The target is the biotin carboxyl carrier protein subunit of acetyl-CoA carboxylase from the bacterium Robertkochia marina, the subunit that carries the enzyme's biotin on a lysine side chain. The chain used here may be one domain of it.

Target sequence: MPERYRARVNDKHEFSLSEDDLKGLDIVKTDDDTYHIIYNNQSVFLRVIKSDSSSGVYQMEMDGALFDITLEKPLDLFIKEMGFSVGKGALVDRVTAPMPGLLLDVYVEEGQEVEKDEPLLVLEAMKMENVILSPRKGVISGIMQEKGQTVDKGTELISFE

The site is mostly strand and loop. Its centre is the stretch from A125 to L133, where M126 and M128 offer greasy surface, K127 and E129 carry opposite charges, and N130 is polar. Around it lie P98 and M99, the acidic D105 and D117, P135, and a further patch with R6, K12, E14 and L77.

The binder is a nanobody, a single antibody domain with three variable loops (CDR1, CDR2 and CDR3), numbered here straight along its chain.

Starting binder sequence: QVQLQESGGGLVQAGGSLRLTCALSERVSNINPMGWFRQPPGKEREFVASLNWIIGRTHYTDSVKGRFTISRDNAENTLYLQMNSLKTEDTAVYYCAAYIRDEDDPNVLNLYWGQGTQVTVSS

Modelled complex:
């Protein structure tokens, strides 16, 4: 599946994007901070005023209007849903691998109720055993990997109802 | 910024014992697991032992099993390596390592290393 990104513009409009949405985009950099885009047979000039790729926060100008943009990568989106940078009442739906490793143990089953900080599984990295704890109270809806599998950072391990 | 500090290294005769200590520069509640690695002269850094106290499991490389014991003091987040029956091949710089989970993002784990302490085993 292509990775999905989420862009929020002016804290109001959200867009789900993938790398496929970028293919065929007619865009040329015309200056250090300015881009010329042809979209639907219209010329659009975009100026990047602020760019912080580590936080995914940008500010851009187009036609004299300012746009505040938050870009969330697939892993960032999952982490944010778990970590709650804004509304701490939002439920975490998934647990992903925090680093590459070998799945040594899985302590839970589908349908099991768990508490926050309850051990879910053990991921070995650098010969050290990392116990992955539940980020919330909830019911396990899916276990996406099996004992003995190697996983990459960001691989989905557990989902909640 | 958390720093790991090893101590207890030194010169010891074969058959002797040393106890290494790894202390944190500040209290950290989300540290687990911790372990010891070593770099023998002219070789790459290699795993020695690890401890995960949530599940109570330890792991040792085969060459030290039965001779080395990893342990910790929960109150001070201090990790120990008791090294008995030392051999010349145990000569190395010993490093403490720890995974620390980010307080704001539970899916972020960072690996920290100490500066190392020299252990030299003479015949």
């Amino acid at each position: 599946m292509p990775e999905r990104y989420r862009a929020r513009v002016n804290d109001k409009h959200e867009f789900s994007l993938s790398e496929d949405d970028l293919k065929g985009l007619d865009i040329v950099k015309t200056d250090d901070d300015t881009y010329h885009i042809i979209y639907n047979n219209q010329s659009v000039f975009l100026r990047v005023i602020k760019s912080d790729s580590s936080s995914g926060v940008y500010q851009m100008e187009m036609d004299g209007a300012l746009f505040d943009i938050t870009l969330e990568k697939p892993l960032d989106l999952f982490i944010k849903e778990m970590g709650f940078s804004v509304g701490k009442g939002a439920l975490v739906d998934r647990v992903t691998a925090p680093m590459p490793g070998l799945l040594l143990d899985v302590y839970v089953e589908e349908g099991q109720e768990v508490e926050k900080d309850e051990p879910l599984l053990v991921l070995e990295a650098m010969k050290m055993e990392n116990v992955i704890l539940s980020p919330r109270k909830g019911v396990i809806s899916g276990i996406m990997q099996e004992k003995g599998q190697t996983v990459d950072k960001g691989t989905e391990l557990i989902s909640f109802e | 910024q958390v720093q790991l500090q090893e101590s207890g290294g030194g010169l010891v005769q074969a058959g002797g014992s040393l106890r290494l200590t790894c202390a944190l520069s500040e209290r950290v509640s989300n540290i687990n697991p911790m372990g010891w690695f070593r770099q023998p002269p002219g070789k790459e850094r290699e795993f020695v032992a690890s401890l995960n106290w949530i599940i109570g499991r330890t792991h040792y490389t085969d060459s030290v099993k039965g001779r080395f014991t990893i342990s910790r003091d929960n109150a001070e987040n201090t990790l120990y390596l008791q090294m008995n029956s030392l051999k010349t091949e145990d000569t190395a710089v010993y490093y403490c390592a720890a995974y620390i989970r980010d307080e704001d993002d539970p899916n972020v784990l960072n690996l920290y290393w100490g500066q190392g302490t020299q252990v030299t085993v003479s015949s």

All three loops of the binder reach the site, helped by framework residues F37, F47 and W113. Every structure and every outcome below is computed; no laboratory measurement of affinity supports any of them.

Tell me whether S29->T + D104->Y + N107->F affects how the binder binds the target. In the starting binder, S29 (CDR1) and D104 (CDR3) have no steady contact with the target, while N107 (CDR3) hydrogen-bonds to T96.

It seems to: predicted binding improves, and all three replacements enter the running best. Y104 now rests against L77, and F107 gives up the hydrogen bond to lie against V92, V95 and P135. T29 still touches nothing. The added nonpolar contact probably helps, but the three arrive together, so none can be credited alone.

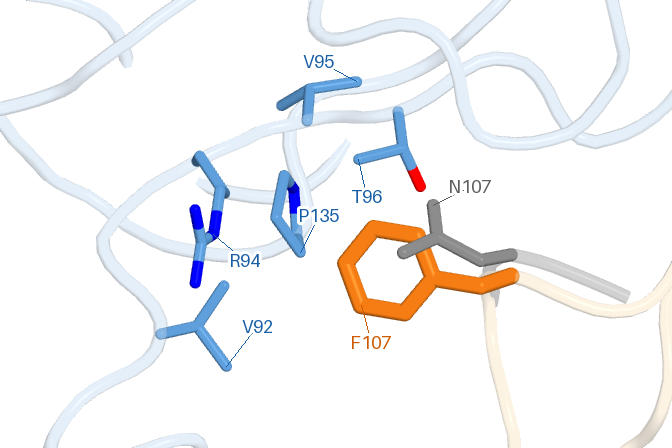
N107->F, with the old side chain in gray, the new one in orange and target residues V92, R94, V95, T96 and P135 in blue. The close-ups each come from a single predicted structure, whose polar contacts are dashed; the discussion ignores those that don't recur across predictions.

Estimate whether Y99->H improves, impairs, or maintains binding. Y99 sits in CDR3, over the centre of the site, and touches M99, M128 and N130 of the target.

Likely impairs, by the prediction, so Y99 stays. H99 still reaches M99 and M128 and hydrogen-bonds to N130, and N32 gains a hydrogen bond to the backbone of V131. However, the pose shifts and W113 loses M126. A smaller, more polar ring may simply suit the two methionines less well.

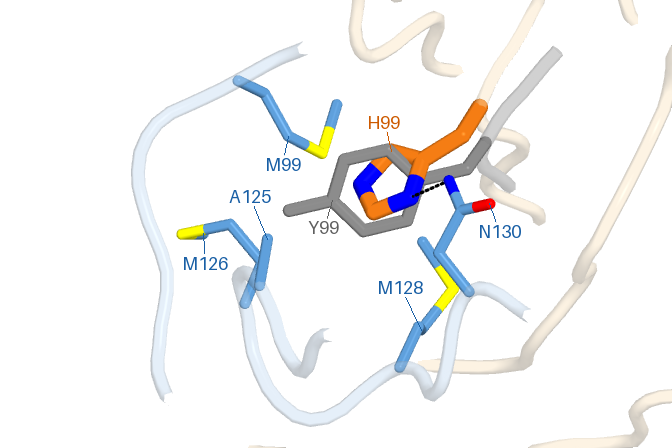
Y99->H, shown with target residues M99, A125, M126, M128 and N130.

If we make D102->E, do we lose affinity? D102, in CDR3, forms a salt bridge with R6 of the target but also lies near E14, which carries the same charge.

No, affinity is predicted to hold, and with no gain the running best keeps D102. E102 has no steady contact, so the attraction to R6 and the repulsion from E14 both go. Those two losses may roughly cancel.

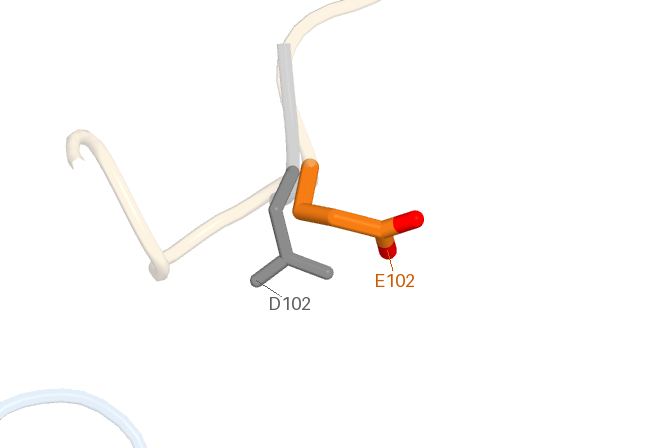
D102->E, with no target residue close enough to be drawn.

I'm tempted to drop R57->N + D102->L + P106->A from the panel. Would that mean missing a better binder? R57, in CDR2, forms salt bridges with D105 and E129. D102 pairs with R6 while sitting near E14, and P106, in CDR3, makes only light contact with P135.

No, drop it; predicted binding falls a long way, and none of the three is kept. N57 keeps a hydrogen bond to E129, but L102 and A106 have no steady contact. The pose also shifts, costing I55 its contact with Y107 and F107 its contact with V92. Losing the positive charge at position 57 is a plausible contributor, though this design cannot separate it from the other two replacements.

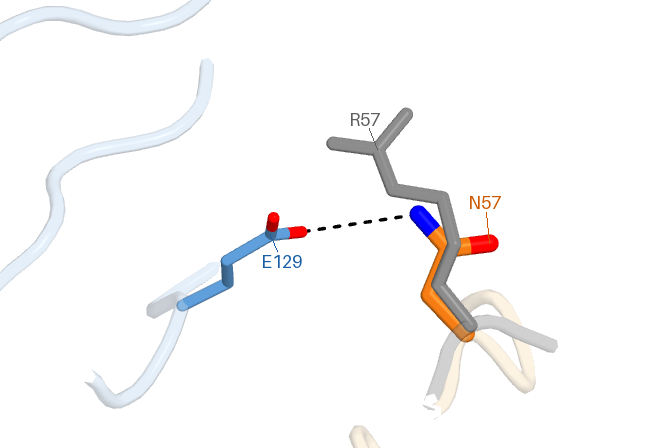
R57->N, shown with target residue E129.

I only have budget for variants that improve binding. Does Y99->N qualify? The residue at stake is again Y99, against M99, M128 and N130.

It doesn't; predicted binding is flat, and Y99 stays. N99 keeps only a hydrogen bond to N130, and L109 loses P98. In exchange, N32 reaches N130 and hydrogen-bonds to the backbone of V131, while N52 swaps its hydrogen bond to the backbone of E129 for one to that residue's side chain. The new polar contacts may offset the lost aromatic ones.

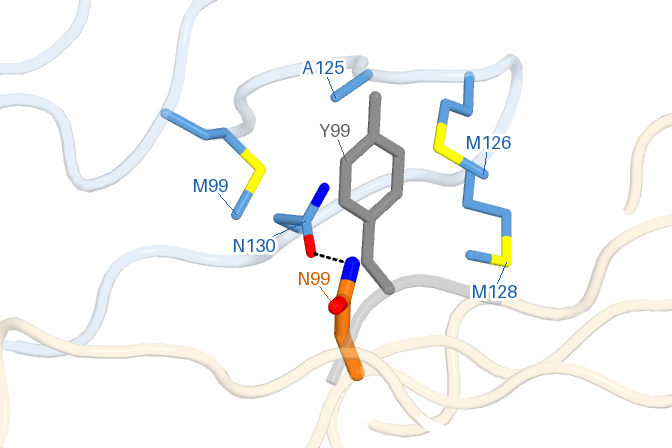
Y99->N, shown with target residues M99, A125, M126, M128 and N130.

Tell me whether G35->P affects how the binder binds the target. G35, in CDR1, has no side chain to offer and only grazes M128.

It doesn't appear to: the prediction is level, and G35 stays. P35 makes fuller contact with M128, but the pose shifts. P33 leaves M128 and N130 for M82, and S50 also leaves M128, while N32 picks up hydrogen bonds to N130 and to the backbone of V131. What proline gains at M128, its neighbours seem to give back.

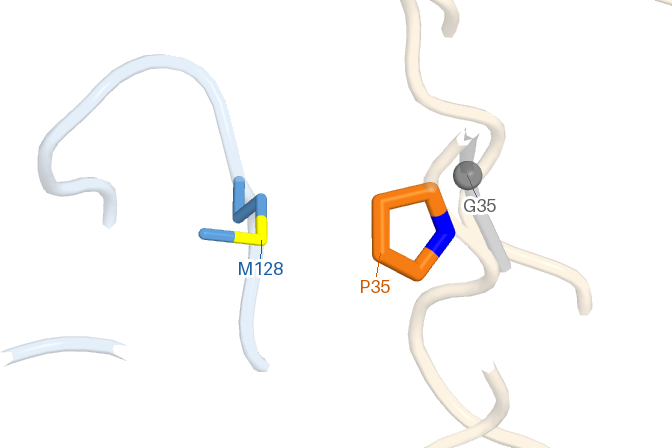
G35->P, shown with target residue M128.

Estimate whether R101->Y improves, impairs, or maintains binding. R101, in CDR3, forms a salt bridge with D117.

Likely maintains, so the running best keeps R101. Y101 lies against P98 instead, and the backbone of L109 now hydrogen-bonds to the backbone of P98. N32 gains N130 and the backbone of V131, while I55 loses Y107 and F107 loses V92. An aromatic contact with a proline may stand in for the lost charge pair.

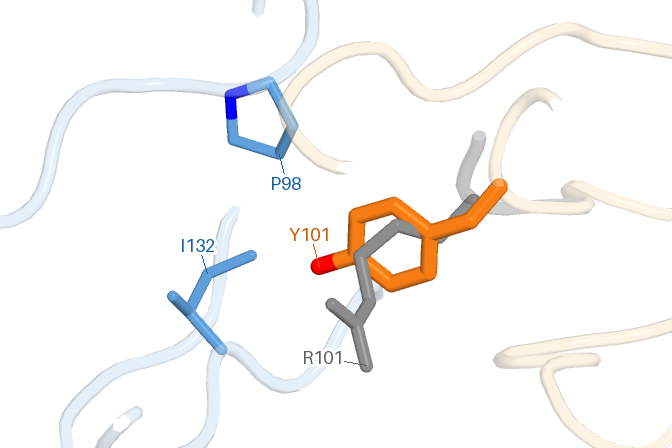
R101->Y, shown with target residues P98 and I132.

If we make F107->L, do we lose affinity? F107, which came in with the first set of replacements, touches V92, V95 and P135.

No, we are predicted to gain it, and L107 joins the running best. L107 keeps V95 and P135 and lets go of V92, so the gain does not come from more contact. A smaller nonpolar side chain perhaps fits this spot with less crowding than a phenyl ring.

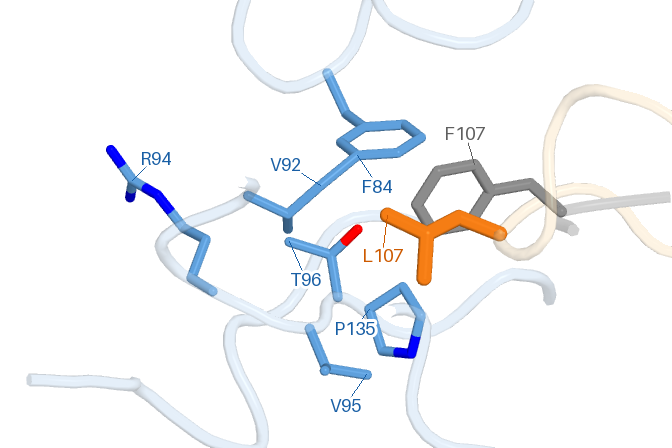
F107->L, shown with target residues F84, V92, R94, V95, T96 and P135.

I'm tempted to drop G35->L + I54->G + I55->L from the panel. Would that mean missing a better binder? G35 just grazes M128. In CDR2, I54 lies against V131, and I55 touches Y107, V122 and V131.

No, drop it; predicted binding declines steeply, and all three positions revert. The model no longer settles on a credible way for the binder to dock, so there are no new contacts to read. Glycine at position 54 removes a nonpolar side chain that was in use, which may contribute, but the three replacements cannot be told apart.

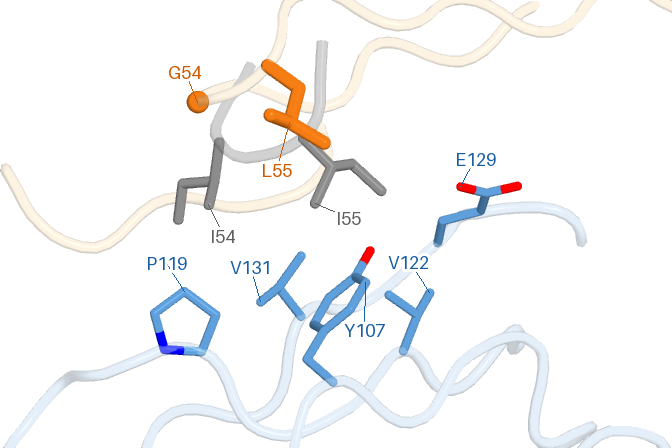
I54->G and I55->L, laid onto the earlier pose, with target residues Y107, P119, V122, E129 and V131.

I only have budget for variants that improve binding. Does D105->N qualify? D105, in CDR3, comes only loosely near K80 of the target.

It doesn't; predicted binding is flat, and D105 stays. N105 has no steady contact. Removing a negative charge that was hardly engaged would be expected to change little.

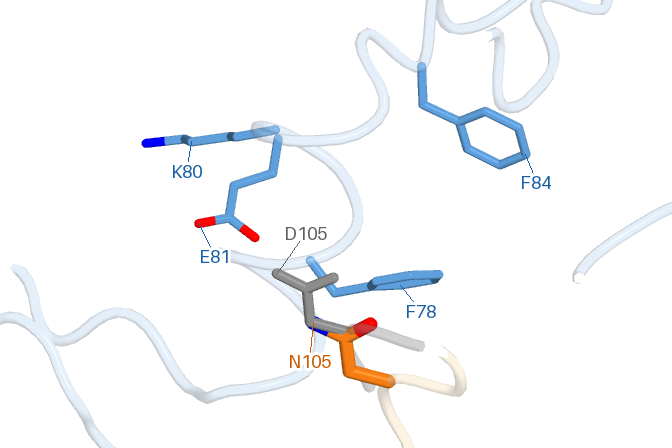
D105->N, shown with target residues F78, K80, E81 and F84.

Tell me whether H59->R affects how the binder binds the target. H59, in CDR2, lies against E129 and hydrogen-bonds to it.

It doesn't appear to: the predicted binding is unchanged, and H59 stays. R59 turns to a salt bridge with E124 but sits near K127, which is also positive. The new attraction may be paid for by that repulsion and by the lost contact with E129.

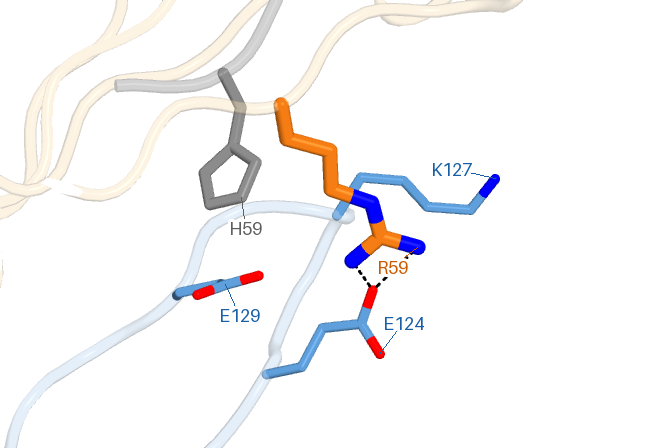
H59->R, shown with target residues E124, K127 and E129.

Estimate whether Y104->R improves, impairs, or maintains binding. Y104, another of the first set of replacements, rests against L77.

Likely maintains, on the prediction, so Y104 stays. R104 finds no steady contact. The touch on L77 seems to carry little weight.

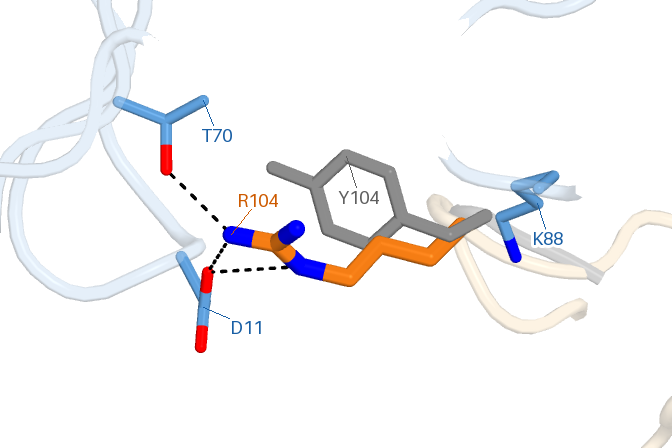
Y104->R, shown with target residues D11, T70 and K88.

If we make Y104->M, do we lose affinity? The contact at risk is the same one, between Y104 and L77.

No, affinity is predicted to be kept, and again Y104 is retained. M104 is nonpolar and flexible, yet it has no steady contact either. That fits a position where the side chain matters little.

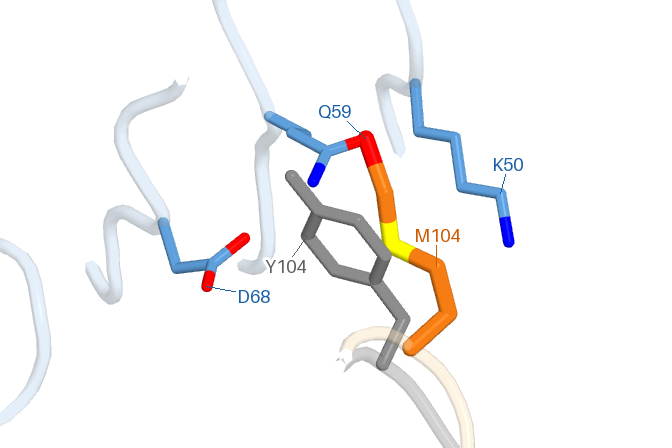
Y104->M, shown with target residues K50, Q59 and D68.

I'm tempted to drop Y104->L from the panel. Would that mean missing a better binder? Once more, Y104 begins against L77.

No, it is predicted to bind about the same, and Y104 remains. L104 holds on to L77 and adds R6. Even with contact kept and extended, the prediction does not move, so this edge of the site appears tolerant.

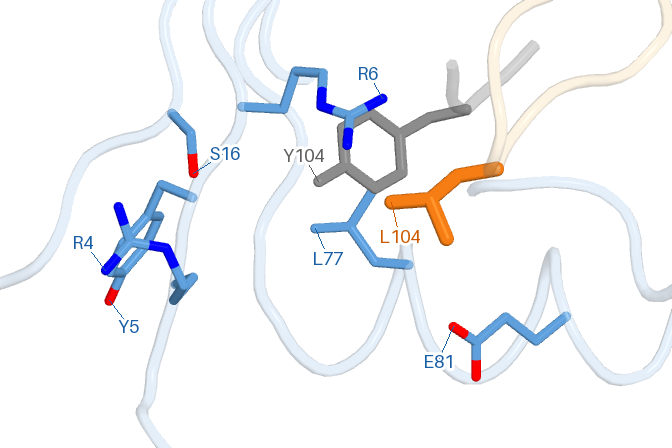
Y104->L, shown with target residues R4, Y5, R6, S16, L77 and E81.

I only have budget for variants that improve binding. Does P33->R qualify? P33, in CDR1, lies against M128, E129 and N130 at the centre of the site.

It doesn't; predicted binding drops sharply, and P33 stays. The model finds no docking it can trust, so R33 has no contacts to describe. A long, charged side chain is probably hard to accommodate where a compact one sat against M128.

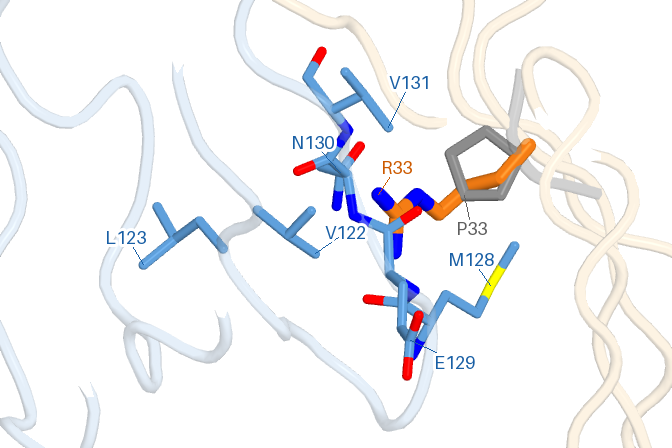
P33->R, laid onto the earlier pose, with target residues V122, L123, M128, E129, N130 and V131.

Tell me whether P33->A affects how the binder binds the target. The starting point is unchanged: P33 against M128, E129 and N130.

It seems to: predicted binding improves, and A33 enters the running best. A33 itself touches only M128. Around it, N32 reaches N130 and hydrogen-bonds to the backbone of V131, and I54 gains L133, while H59 loses its hydrogen bond to E129. The smaller side chain may leave room for these neighbours to engage.

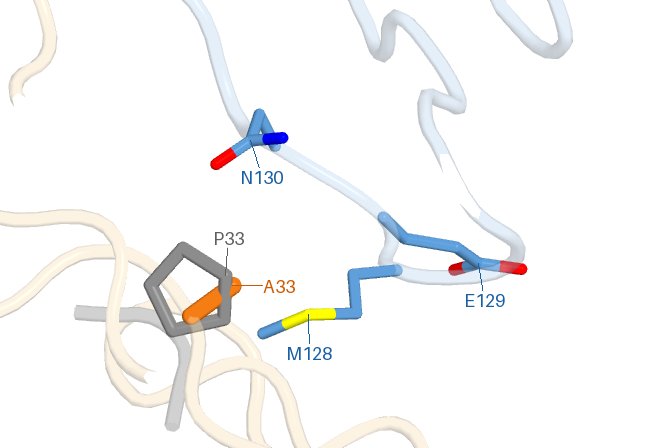
P33->A, shown with target residues M128, E129 and N130.

Estimate whether N52->L improves, impairs, or maintains binding. N52, in CDR2, uses its side chain to hydrogen-bond to the backbone of E129.

Likely impairs, and by a wide margin, so N52 stays. L52 lies against V122, E129, N130 and V131, yet its side chain cannot form a hydrogen bond. I55 trades V131 for Y107, and R101 loses its salt bridge with D117. The lost hydrogen bond is the likeliest cause, since the added nonpolar contact does not make up for it.

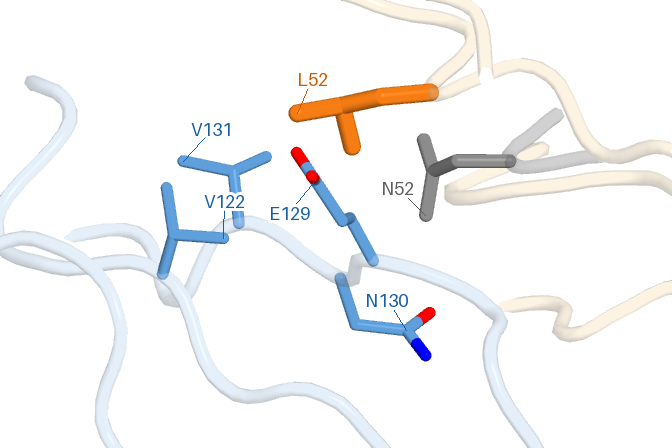
N52->L, shown with target residues V122, E129, N130 and V131.

The overall best is therefore the running best that carries A33. It differs from the starting binder by S29->T, P33->A, D104->Y and N107->L, and its predicted binding is far better than the start's.

Final binder sequence: QVQLQESGGGLVQAGGSLRLTCALSERVTNINAMGWFRQPPGKEREFVASLNWIIGRTHYTDSVKGRFTISRDNAENTLYLQMNSLKTEDTAVYYCAAYIRDEYDPLVLNLYWGQGTQVTVSS

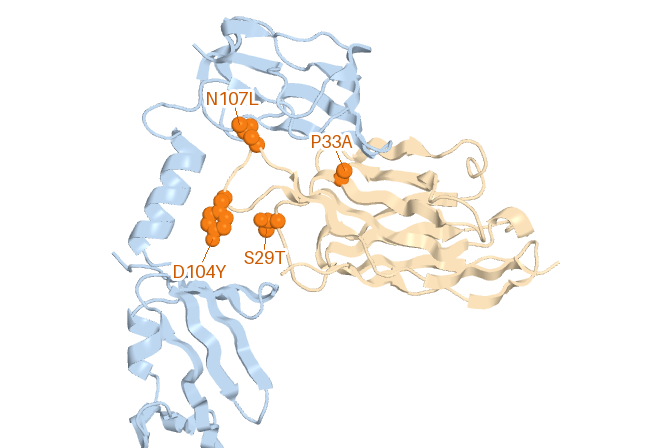
The whole final complex, with the target in pale blue, the binder in pale orange and the side chains that differ from the start as orange spheres.

What, then, does this target want from a binder? The predictions favor a small nonpolar residue at position 33, facing M128: alanine does better than proline, and arginine does far worse. At position 52 they favor asparagine, whose side chain can hydrogen-bond to the backbone of E129; leucine there is costly despite its many neighbours. At position 107, near V95 and P135, they favor a mid-sized nonpolar side chain, with leucine ahead of phenylalanine.

Position 99 faces M99, M128 and N130. Tyrosine serves well and asparagine matches it, but histidine is predicted to be worse, so polarity alone does not settle the choice. R57, facing D105 and E129, and the nonpolar pair I54 and I55, near V131, look worth keeping. That advice is tentative, because they were changed only alongside other residues.

Other positions look forgiving. Arginine, methionine and leucine all equal tyrosine at 104, and the single replacements tried at 35, 59, 101, 102 and 105 leave the prediction level. The main things to avoid are a bulky charge at 33, a side chain at 52 that cannot hydrogen-bond, and the assumption that more contact means stronger binding.